A histidine on a loop, flanked by a leucine and a lysine from nearby helices, marked one end of the site on the target, guanine deaminase. From there the site ran along a helix of mixed charged and nonpolar residues and a neighbouring strand to a leucine near the N-terminus.

Target sequence: MLDFMNIAVEEARKGALLGHGGPFGACVVKDGKLISVAHNNVLKTNDPTLHAEMLAISEAARKLGRFDLSDCELYTSCEPCPMCLGAIYWARISKVYYAADRDDAAKAGFDDKKFYEDMGRGKCPEGVQMVQVDKKKALAAFQAWLEKPDRTVY

Starting design, a helical minibinder of 66 residues: SKARELQLVADGEEVVMDKLKRNANEAIALAKNAGDKRRTREAQRFLEREKALVRAKFMRAALRVL

Here is the predicted structure of the unmutated complex.
Amino acid sequence: MLDFMNIAVEEARKGALLGHGGPFGACVVKDGKLISVAHNNVLKTNDPTLHAEMLAISEAARKLGRFDLSDCELYTSCEPCPMCLGAIYWARISKVYYAADRDDAAKAGFDDKKFYEDMGRGKCPEGVQMVQVDKKKALAAFQAWLEKPDRTVY
Amino acid sequence: SKARELQLVADGEEVVMDKLKRNANEAIALAKNAGDKRRTREAQRFLEREKALVRAKFMRAALRVL
Repeated sequence: MLDFMNIAVEEARKGALLGHGGPFGACVVKDGKLISVAHNNVLKTNDPTLHAEMLAISEAARKLGRFDLSDCELYTSCEPCPMCLGAIYWARISKVYYAADRDDAAKAGFDDKKFYEDMGRGKCPEGVQMVQVDKKKALAAFQAWLEKPDRTVY
Repeated sequence: SKARELQLVADGEEVVMDKLKRNANEAIALAKNAGDKRRTREAQRFLEREKALVRAKFMRAALRVL
């Protein structure tokens, strides 16, 4: 059986050495089969959402031709940040293995722990203001969705 | 079965190797396009070293199945 955590950790090392982003790697596994492997691409792309988990999940969904990964496991070199945890929820992944934790990430200069702490107290990081506008306009799109006879709920 | 496990190892190696080659070849091309000979050589050596490590690791995984 493959050592999937080692595959994720080695991917993290390669990505960091290539200058693509912080030292984070992940892979998605289905029934013992390695489906995808990815590392952080934030510095390479200037896309702040391209964490290892985001890319591994996105690639696995594309390869499997579906958005439901409930039969998959995620191996990630470090505890997912709140963004990636949200992606795990949307993918319906029920098992996540991680090695380093948010305290280790903080020591390396990454804000995962701070984000979790702020969200636990009902705050957004860095004072994000949440302003609701034009609710009625947005609900029209929801009504169109509800009236679509072949809509796929997910 | 041992045959199925060996196939999973081979498939896994292909996924890892494809990702490595894509990333490293992109780095080589960027360094060449920038005229940076030192960075080009470093990226080429990185690719060859990492290919050897991937092959060795997956060979050991295959041998553990046998």

All structures and effects on binding were computed rather than measured, and they may be mistaken.

At the start, the binder's first helix followed the target's strand from Gly32 to Val37 and reached its His20 and Lys44. The second helix faced target Arg13, Lys14, Leu17 and Leu18, and both helices touched target Leu2.

## Design 1: Glu26

Glutamine in place of the binder's Glu26 was expected to reduce affinity greatly relative to the starting design. The glutamate had formed a salt bridge with target Lys44, and the variant could not be placed on the target with confidence. Glutamine is similar in size but neutral, which pointed to the lost charge as the cause.

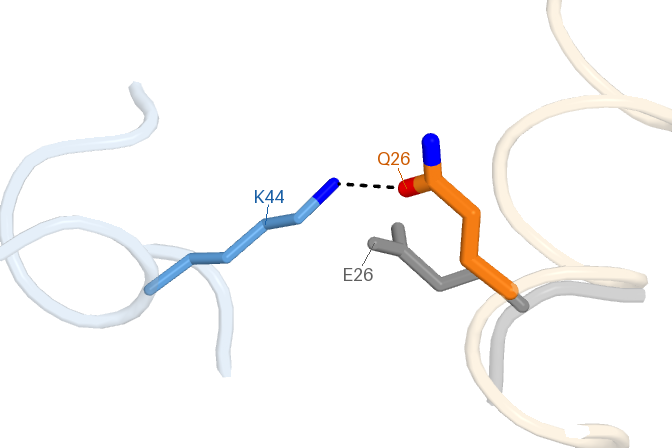
Glutamine in place of Glu26 near target Lys44, with the old side chain gray, the new one orange and the target's residues blue. Each close-up shows one of several predicted models, with close polar atoms joined by dashes; the text follows the consensus of the predictions, so the two can differ.

## Design 2: Val9 and Phe46

Alanine in place of Val9, with serine in place of Phe46, sharply reduced predicted affinity. Val9 had rested against target Leu2, and Phe46 against target Lys14, Leu17 and Leu18. No reliable pose emerged. Both substitutions removed nonpolar surface, so either could have been responsible.

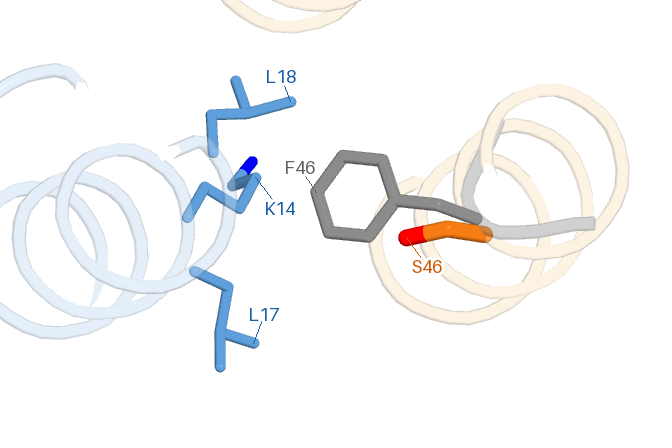
Serine in place of Phe46, laid onto the earlier design's pose, with target Lys14, Leu17 and Leu18.

## Design 3: Glu50

Tyrosine in place of Glu50 was expected to leave affinity about the same. The salt bridge to target Arg13 disappeared, but the ring kept the contact with Lys14 and reached Leu17. New packing may have offset the lost charge pair. The substitution was not kept.

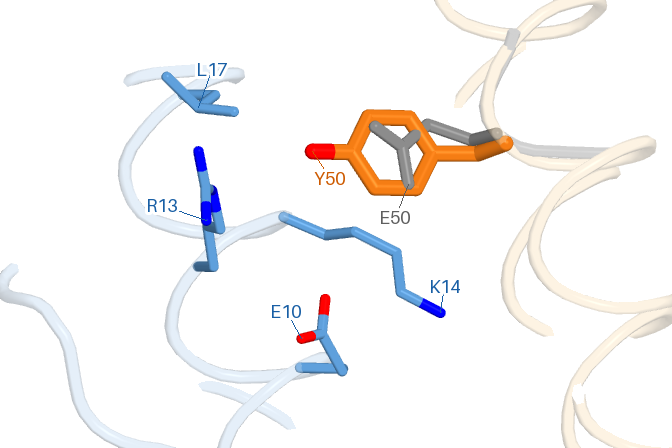
Tyrosine in place of Glu50, with target Glu10, Arg13, Lys14 and Leu17.

## Design 4: Asn23

With leucine in place of Asn23, a large reduction in affinity was expected. The asparagine had lain against target His20, whereas the variant had no dependable pose. A purely nonpolar side chain may have been a poor match for the histidines and charged residues nearby.

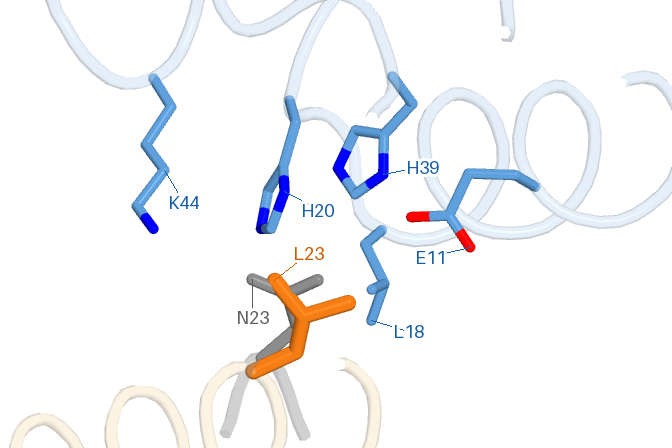
Leucine in place of Asn23, with target Glu11, Leu18, His20, His39 and Lys44.

## Design 5: Val9

Leucine in place of Val9 was expected to reduce affinity. Both side chains touched target Leu2, so the contacts did not explain the difference. The starting design remained the best so far.

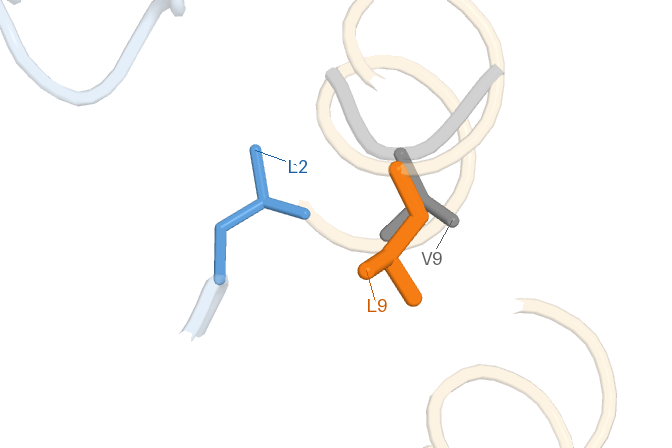
Leucine in place of Val9, beside target Leu2.

## Design 6: Gly12

Alanine in place of Gly12 was expected to enhance affinity. Glycine had only grazed target Leu2 and Leu34, while alanine settled against both, although binder Val15 lost contact with target Ser36. The added methyl group probably filled a small nonpolar gap, and alanine also favors a helix more than glycine does. This became the best design so far.

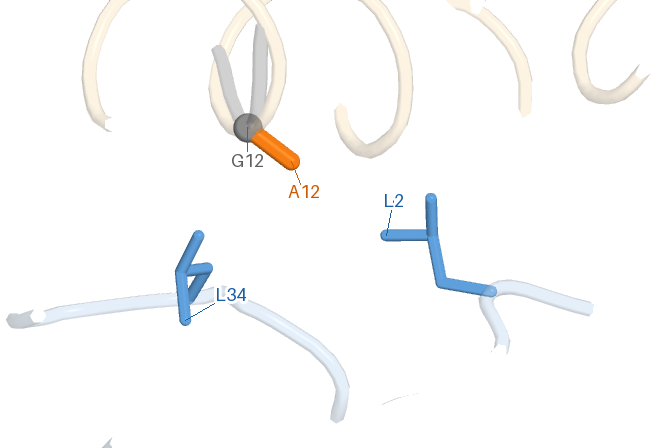
Alanine in place of Gly12, with target Leu2 and Leu34.

## Design 7: Val9 and Phe46

On the Ala12 design, isoleucine in place of Val9 and valine in place of Phe46 greatly reduced predicted affinity. Isoleucine still met target Leu2, but valine lost the ring's hold on target Lys14, Leu17 and Leu18. Elsewhere, binder Asn23 left target His20 and binder Glu50 left target Arg13. New contacts, including a salt bridge from binder Arg22 to target Glu59, apparently did not compensate.

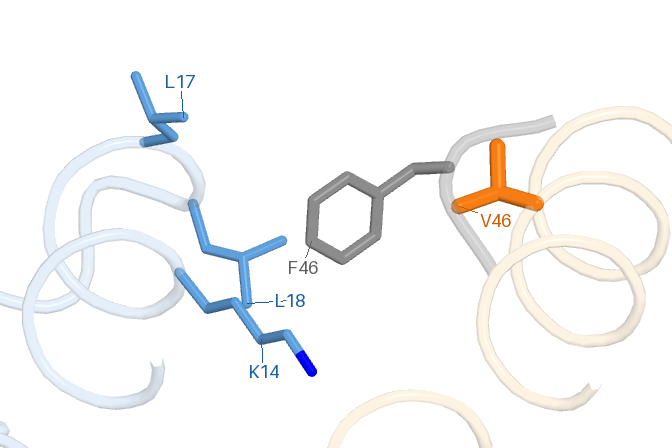
Valine in place of Phe46, with target Lys14, Leu17 and Leu18.

## Design 8: Leu8

Reduced affinity was expected from phenylalanine in place of Leu8. The ring lay against target Gly32 and Lys33 as leucine had, but binder Arg4 lost a hydrogen bond to the backbone of target Asp31. The extra bulk may have disturbed the fit along this loop.

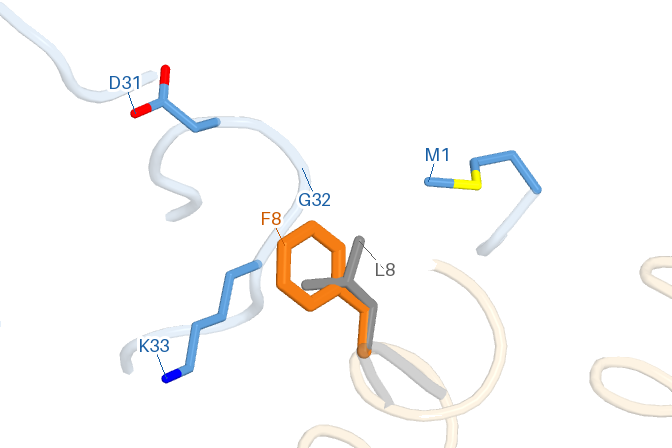
Phenylalanine in place of Leu8, with target Met1, Asp31, Gly32 and Lys33.

## Design 9: Leu20 and Glu50

Tyrosine in place of Leu20 and alanine in place of Glu50 were together expected to reduce affinity severely. Tyrosine packed against and hydrogen-bonded to target Lys14, which leucine had scarcely reached, but alanine gave up the salt bridge to target Arg13. Binder Lys19 also lost its polar links to target Val37 and Glu59, and binder Phe46 slipped off Lys14. The two substitutions could not be judged separately here.

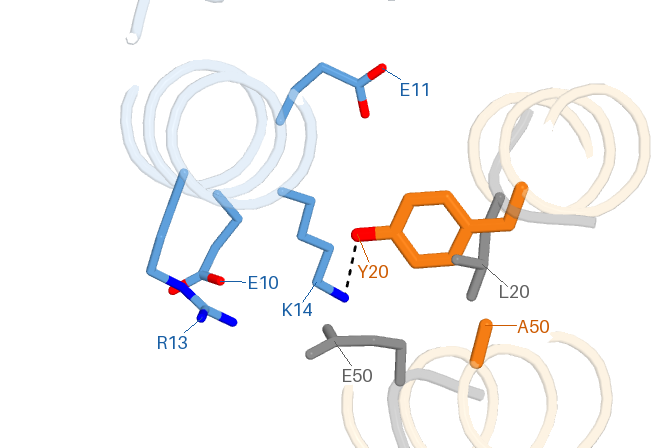
Tyrosine in place of Leu20 and alanine in place of Glu50, with target Glu10, Glu11, Arg13 and Lys14.

## Design 10: Val9 and Ala27

Methionine in place of Val9, with glycine in place of Ala27, brought a large reduction in predicted affinity. Methionine stayed on target Leu2, while glycine lost alanine's faint contact with target Leu18. Binder Phe46 parted from target Lys14, and binder Phe58 from target Ile7. Glycine may have loosened the helix, though its effect was not isolated.

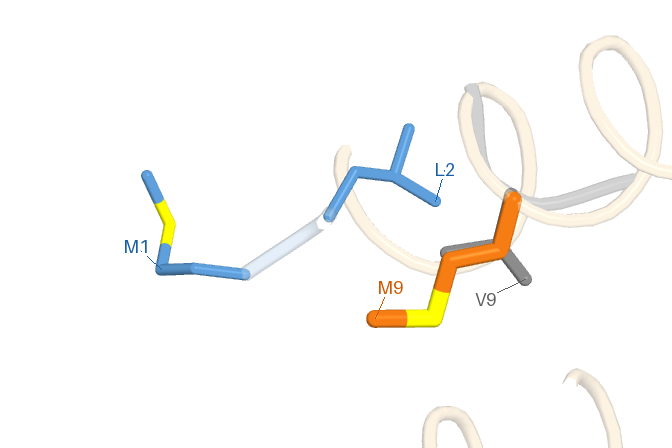
Methionine in place of Val9, with target Met1 and Leu2.

## Design 11: Phe46

Leucine in place of Phe46 was expected to reduce affinity greatly. Unlike the ring, which had covered target Lys14, Leu17 and Leu18, leucine made no lasting contact. Binder Asn23 also left target His20, and binder Glu50 lost its salt bridge to target Arg13. Being nonpolar seemed insufficient without the ring's reach and broad face.

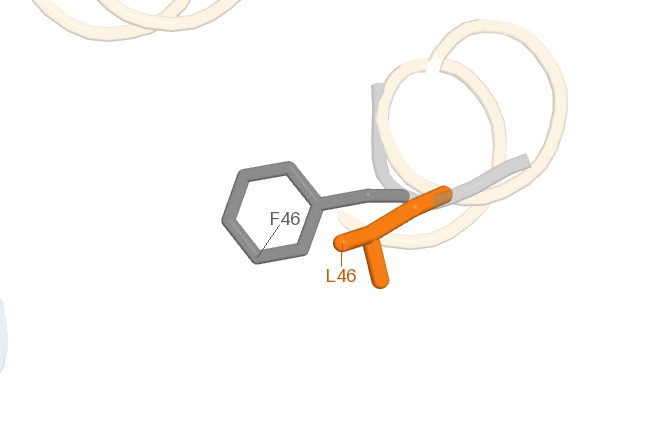
Leucine in place of Phe46, with the old binder laid onto the new pose and no target residue close enough to be drawn.

## Design 12: Glu26

Glutamine in place of Glu26, now on the Ala12 design, was again expected to reduce affinity sharply. This time a hydrogen bond to target Lys44 replaced the salt bridge. Since the contact survived in neutral form, the negative charge appeared to be what mattered.

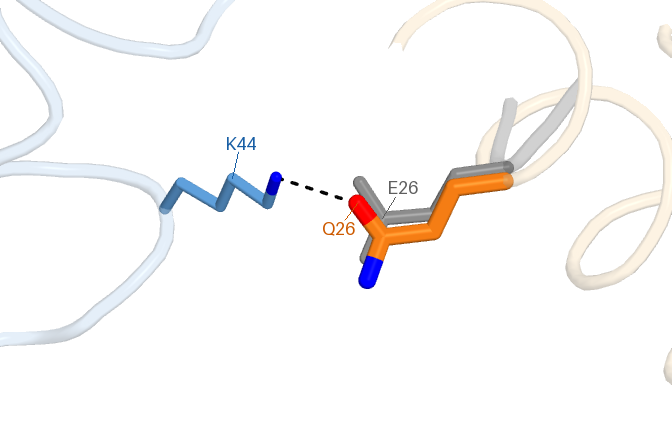
Glutamine in place of Glu26, beside target Lys44.

## Design 13: Val9

Leucine in place of Val9, repeated with Ala12 present, reduced predicted affinity. Contact with target Leu2 persisted, but binder Phe58 came away from target Ile7. The longer side chain may have shifted the packing where both binder helices met the target.

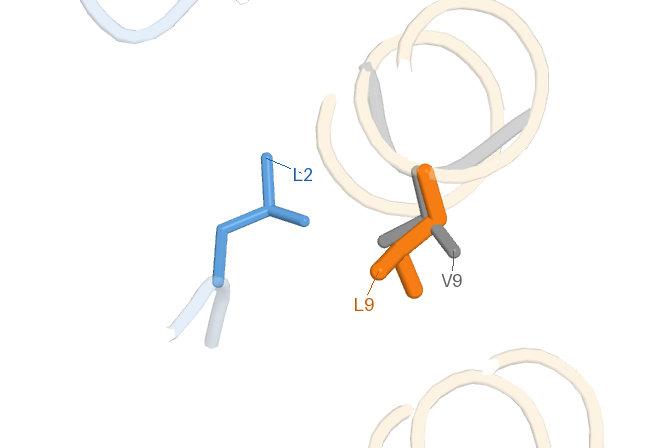
Leucine in place of Val9, next to target Leu2.

## Design 14: Asp11 and Lys57

Asparagine in place of Asp11, together with serine in place of Lys57, was expected to enhance affinity. Aspartate had only brushed target Lys33, whereas asparagine rested on it and hydrogen-bonded to the backbone of target Leu34. Serine gave up lysine's packing and salt bridge with target Glu10 and just reached target Asn6.

An amide can donate a hydrogen bond, as a carboxylate cannot, which may have suited the strand. Still, neither substitution was tested alone. Both joined Ala12 in the best design so far.

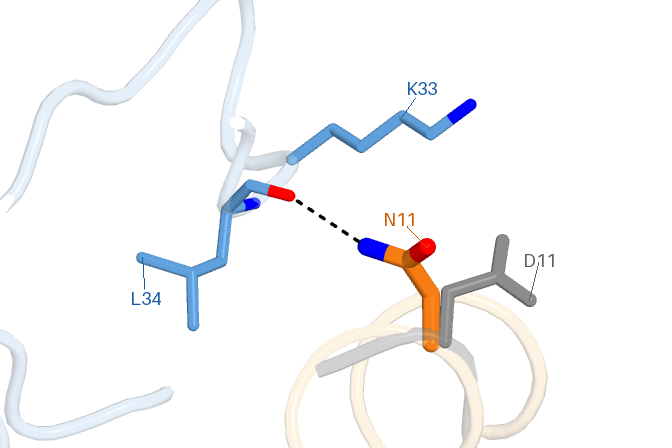
Asparagine in place of Asp11, with target Lys33 and Leu34.

## Design 15: Val16 and Glu50

With leucine in place of Val16 and isoleucine in place of Glu50, affinity was expected to fall steeply. Val16 had lightly touched target Ile7, Lys14, Leu34 and Val37, and Glu50 had paired with target Arg13. The variant's placement was uncertain, so crowding at position 16 and the missing charge at position 50 remained only possible explanations.

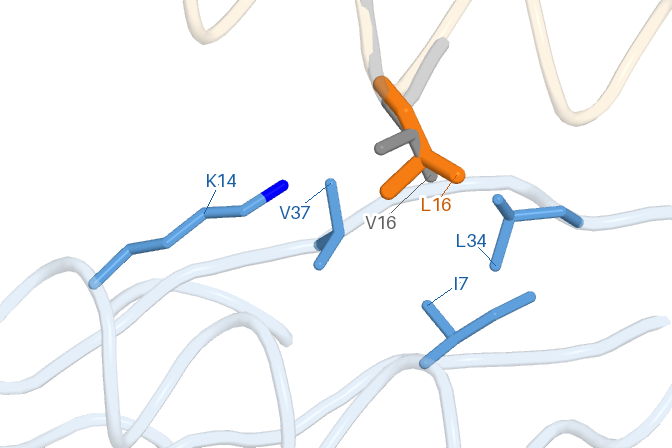
Leucine in place of Val16, with target Ile7, Lys14, Leu34 and Val37.

## Design 16: Asn23

Aspartate in place of Asn23 enhanced predicted affinity. It kept the contact with target His20 but sat near the like charge of target Glu11, normally a liability. Binder Lys19, however, traded its links to target Glu59 and the Val37 backbone for a salt bridge with Glu11 and a hydrogen bond to target His39. Binder Glu50 also regained contact with target Lys14.

The aspartate, one helical turn from Lys19, may have drawn that lysine toward its new partners, where its positive charge could ease the repulsion. This became the best design so far.

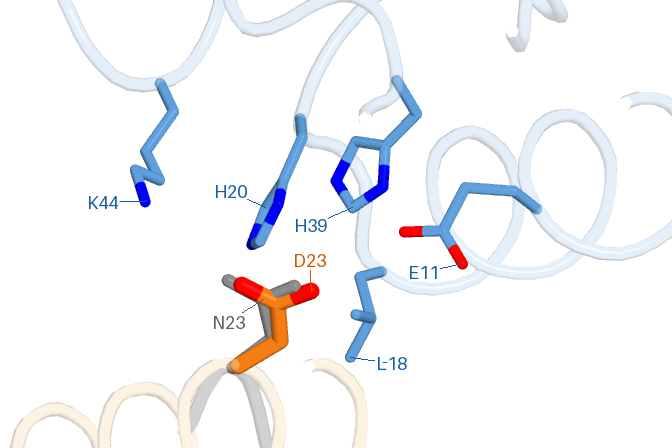
Aspartate in place of Asn23, with target Glu11, Leu18, His20, His39 and Lys44.

## Design 17: Phe46

On the Asp23 design, leucine in place of Phe46 was expected to reduce affinity. Once more the position lost target Lys14, Leu17 and Leu18. Binder Asp23 shifted from target His20 to Leu18, and binder Glu50 left Lys14, while binder Val16 gained target Ile7. The setback was milder than in design 11, but again suggested a need for the ring.

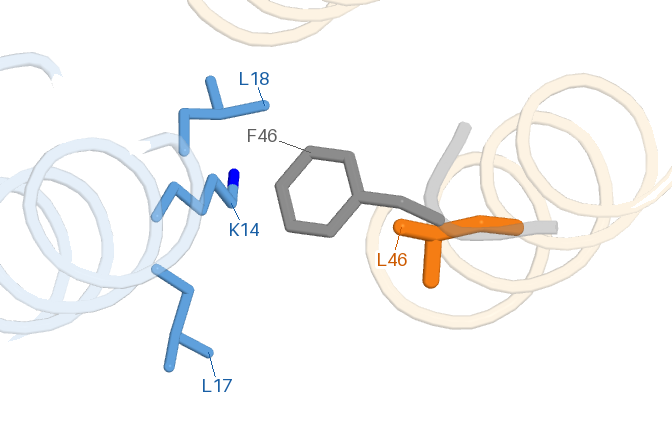
Leucine in place of Phe46, with target Lys14, Leu17 and Leu18.

## Design 18: Glu50

Alanine in place of Glu50, this time alone, was expected to reduce affinity greatly. It removed a like-charge approach to target Glu10, but also the salt bridge with Arg13 and the packing against Lys14. Binder Phe46 lost target Leu17 as well. Given that tyrosine had been tolerated earlier, the position probably needed a side chain long enough to engage this helix, whether by charge or by packing.

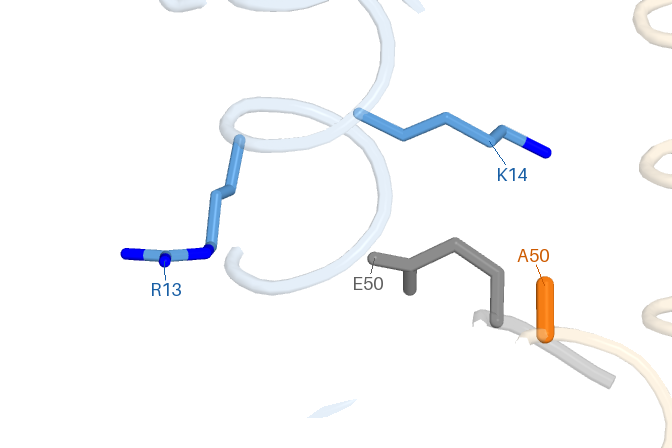
Alanine in place of Glu50, with target Arg13 and Lys14.

## The final design

Design 16 was the best overall, with far better predicted affinity than the start. It carried alanine in place of Gly12, asparagine in place of Asp11, serine in place of Lys57 and aspartate in place of Asn23.

Final sequence: SKARELQLVANAEEVVMDKLKRDANEAIALAKNAGDKRRTREAQRFLEREKALVRASFMRAALRVL

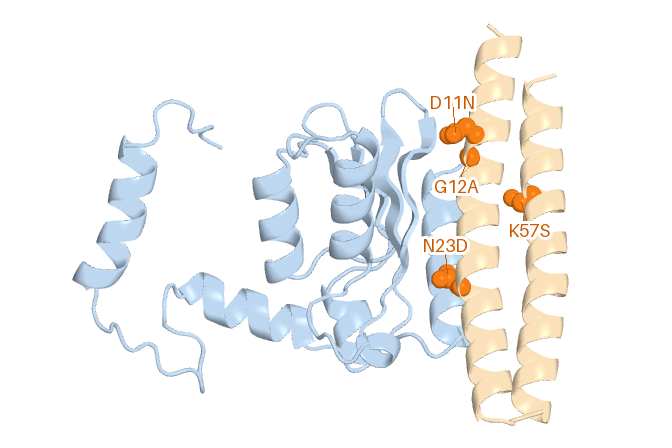
The whole final complex, with the target pale blue, the binder pale orange and the side chains that differ from the start as orange spheres.

## What the target wanted from a binder

Around target Leu2 and the strand, the predictions favored compact nonpolar side chains on the binder: alanine over glycine at position 12, valine over leucine at 9, and leucine over phenylalanine at 8. Asparagine at 11, bonded to the strand's backbone, was favored in combination with serine at 57.

Near target His20, they favored charged residues. Binder Glu26 paired with target Lys44, and binder Asp23 lay against His20 while Lys19 engaged target Glu11 and His39. Neutral glutamine at 26 and nonpolar leucine at 23 were substitutions to avoid.

Along the target's helix, the predictions favored phenylalanine at binder position 46, spanning Lys14, Leu17 and Leu18, and a long side chain at 50, where glutamate paired with target Arg13 and tyrosine had served about as well in the starting design. Shortening either was best avoided, since leucine at 46 and alanine at 50 each lost contact with the target and reduced expected affinity.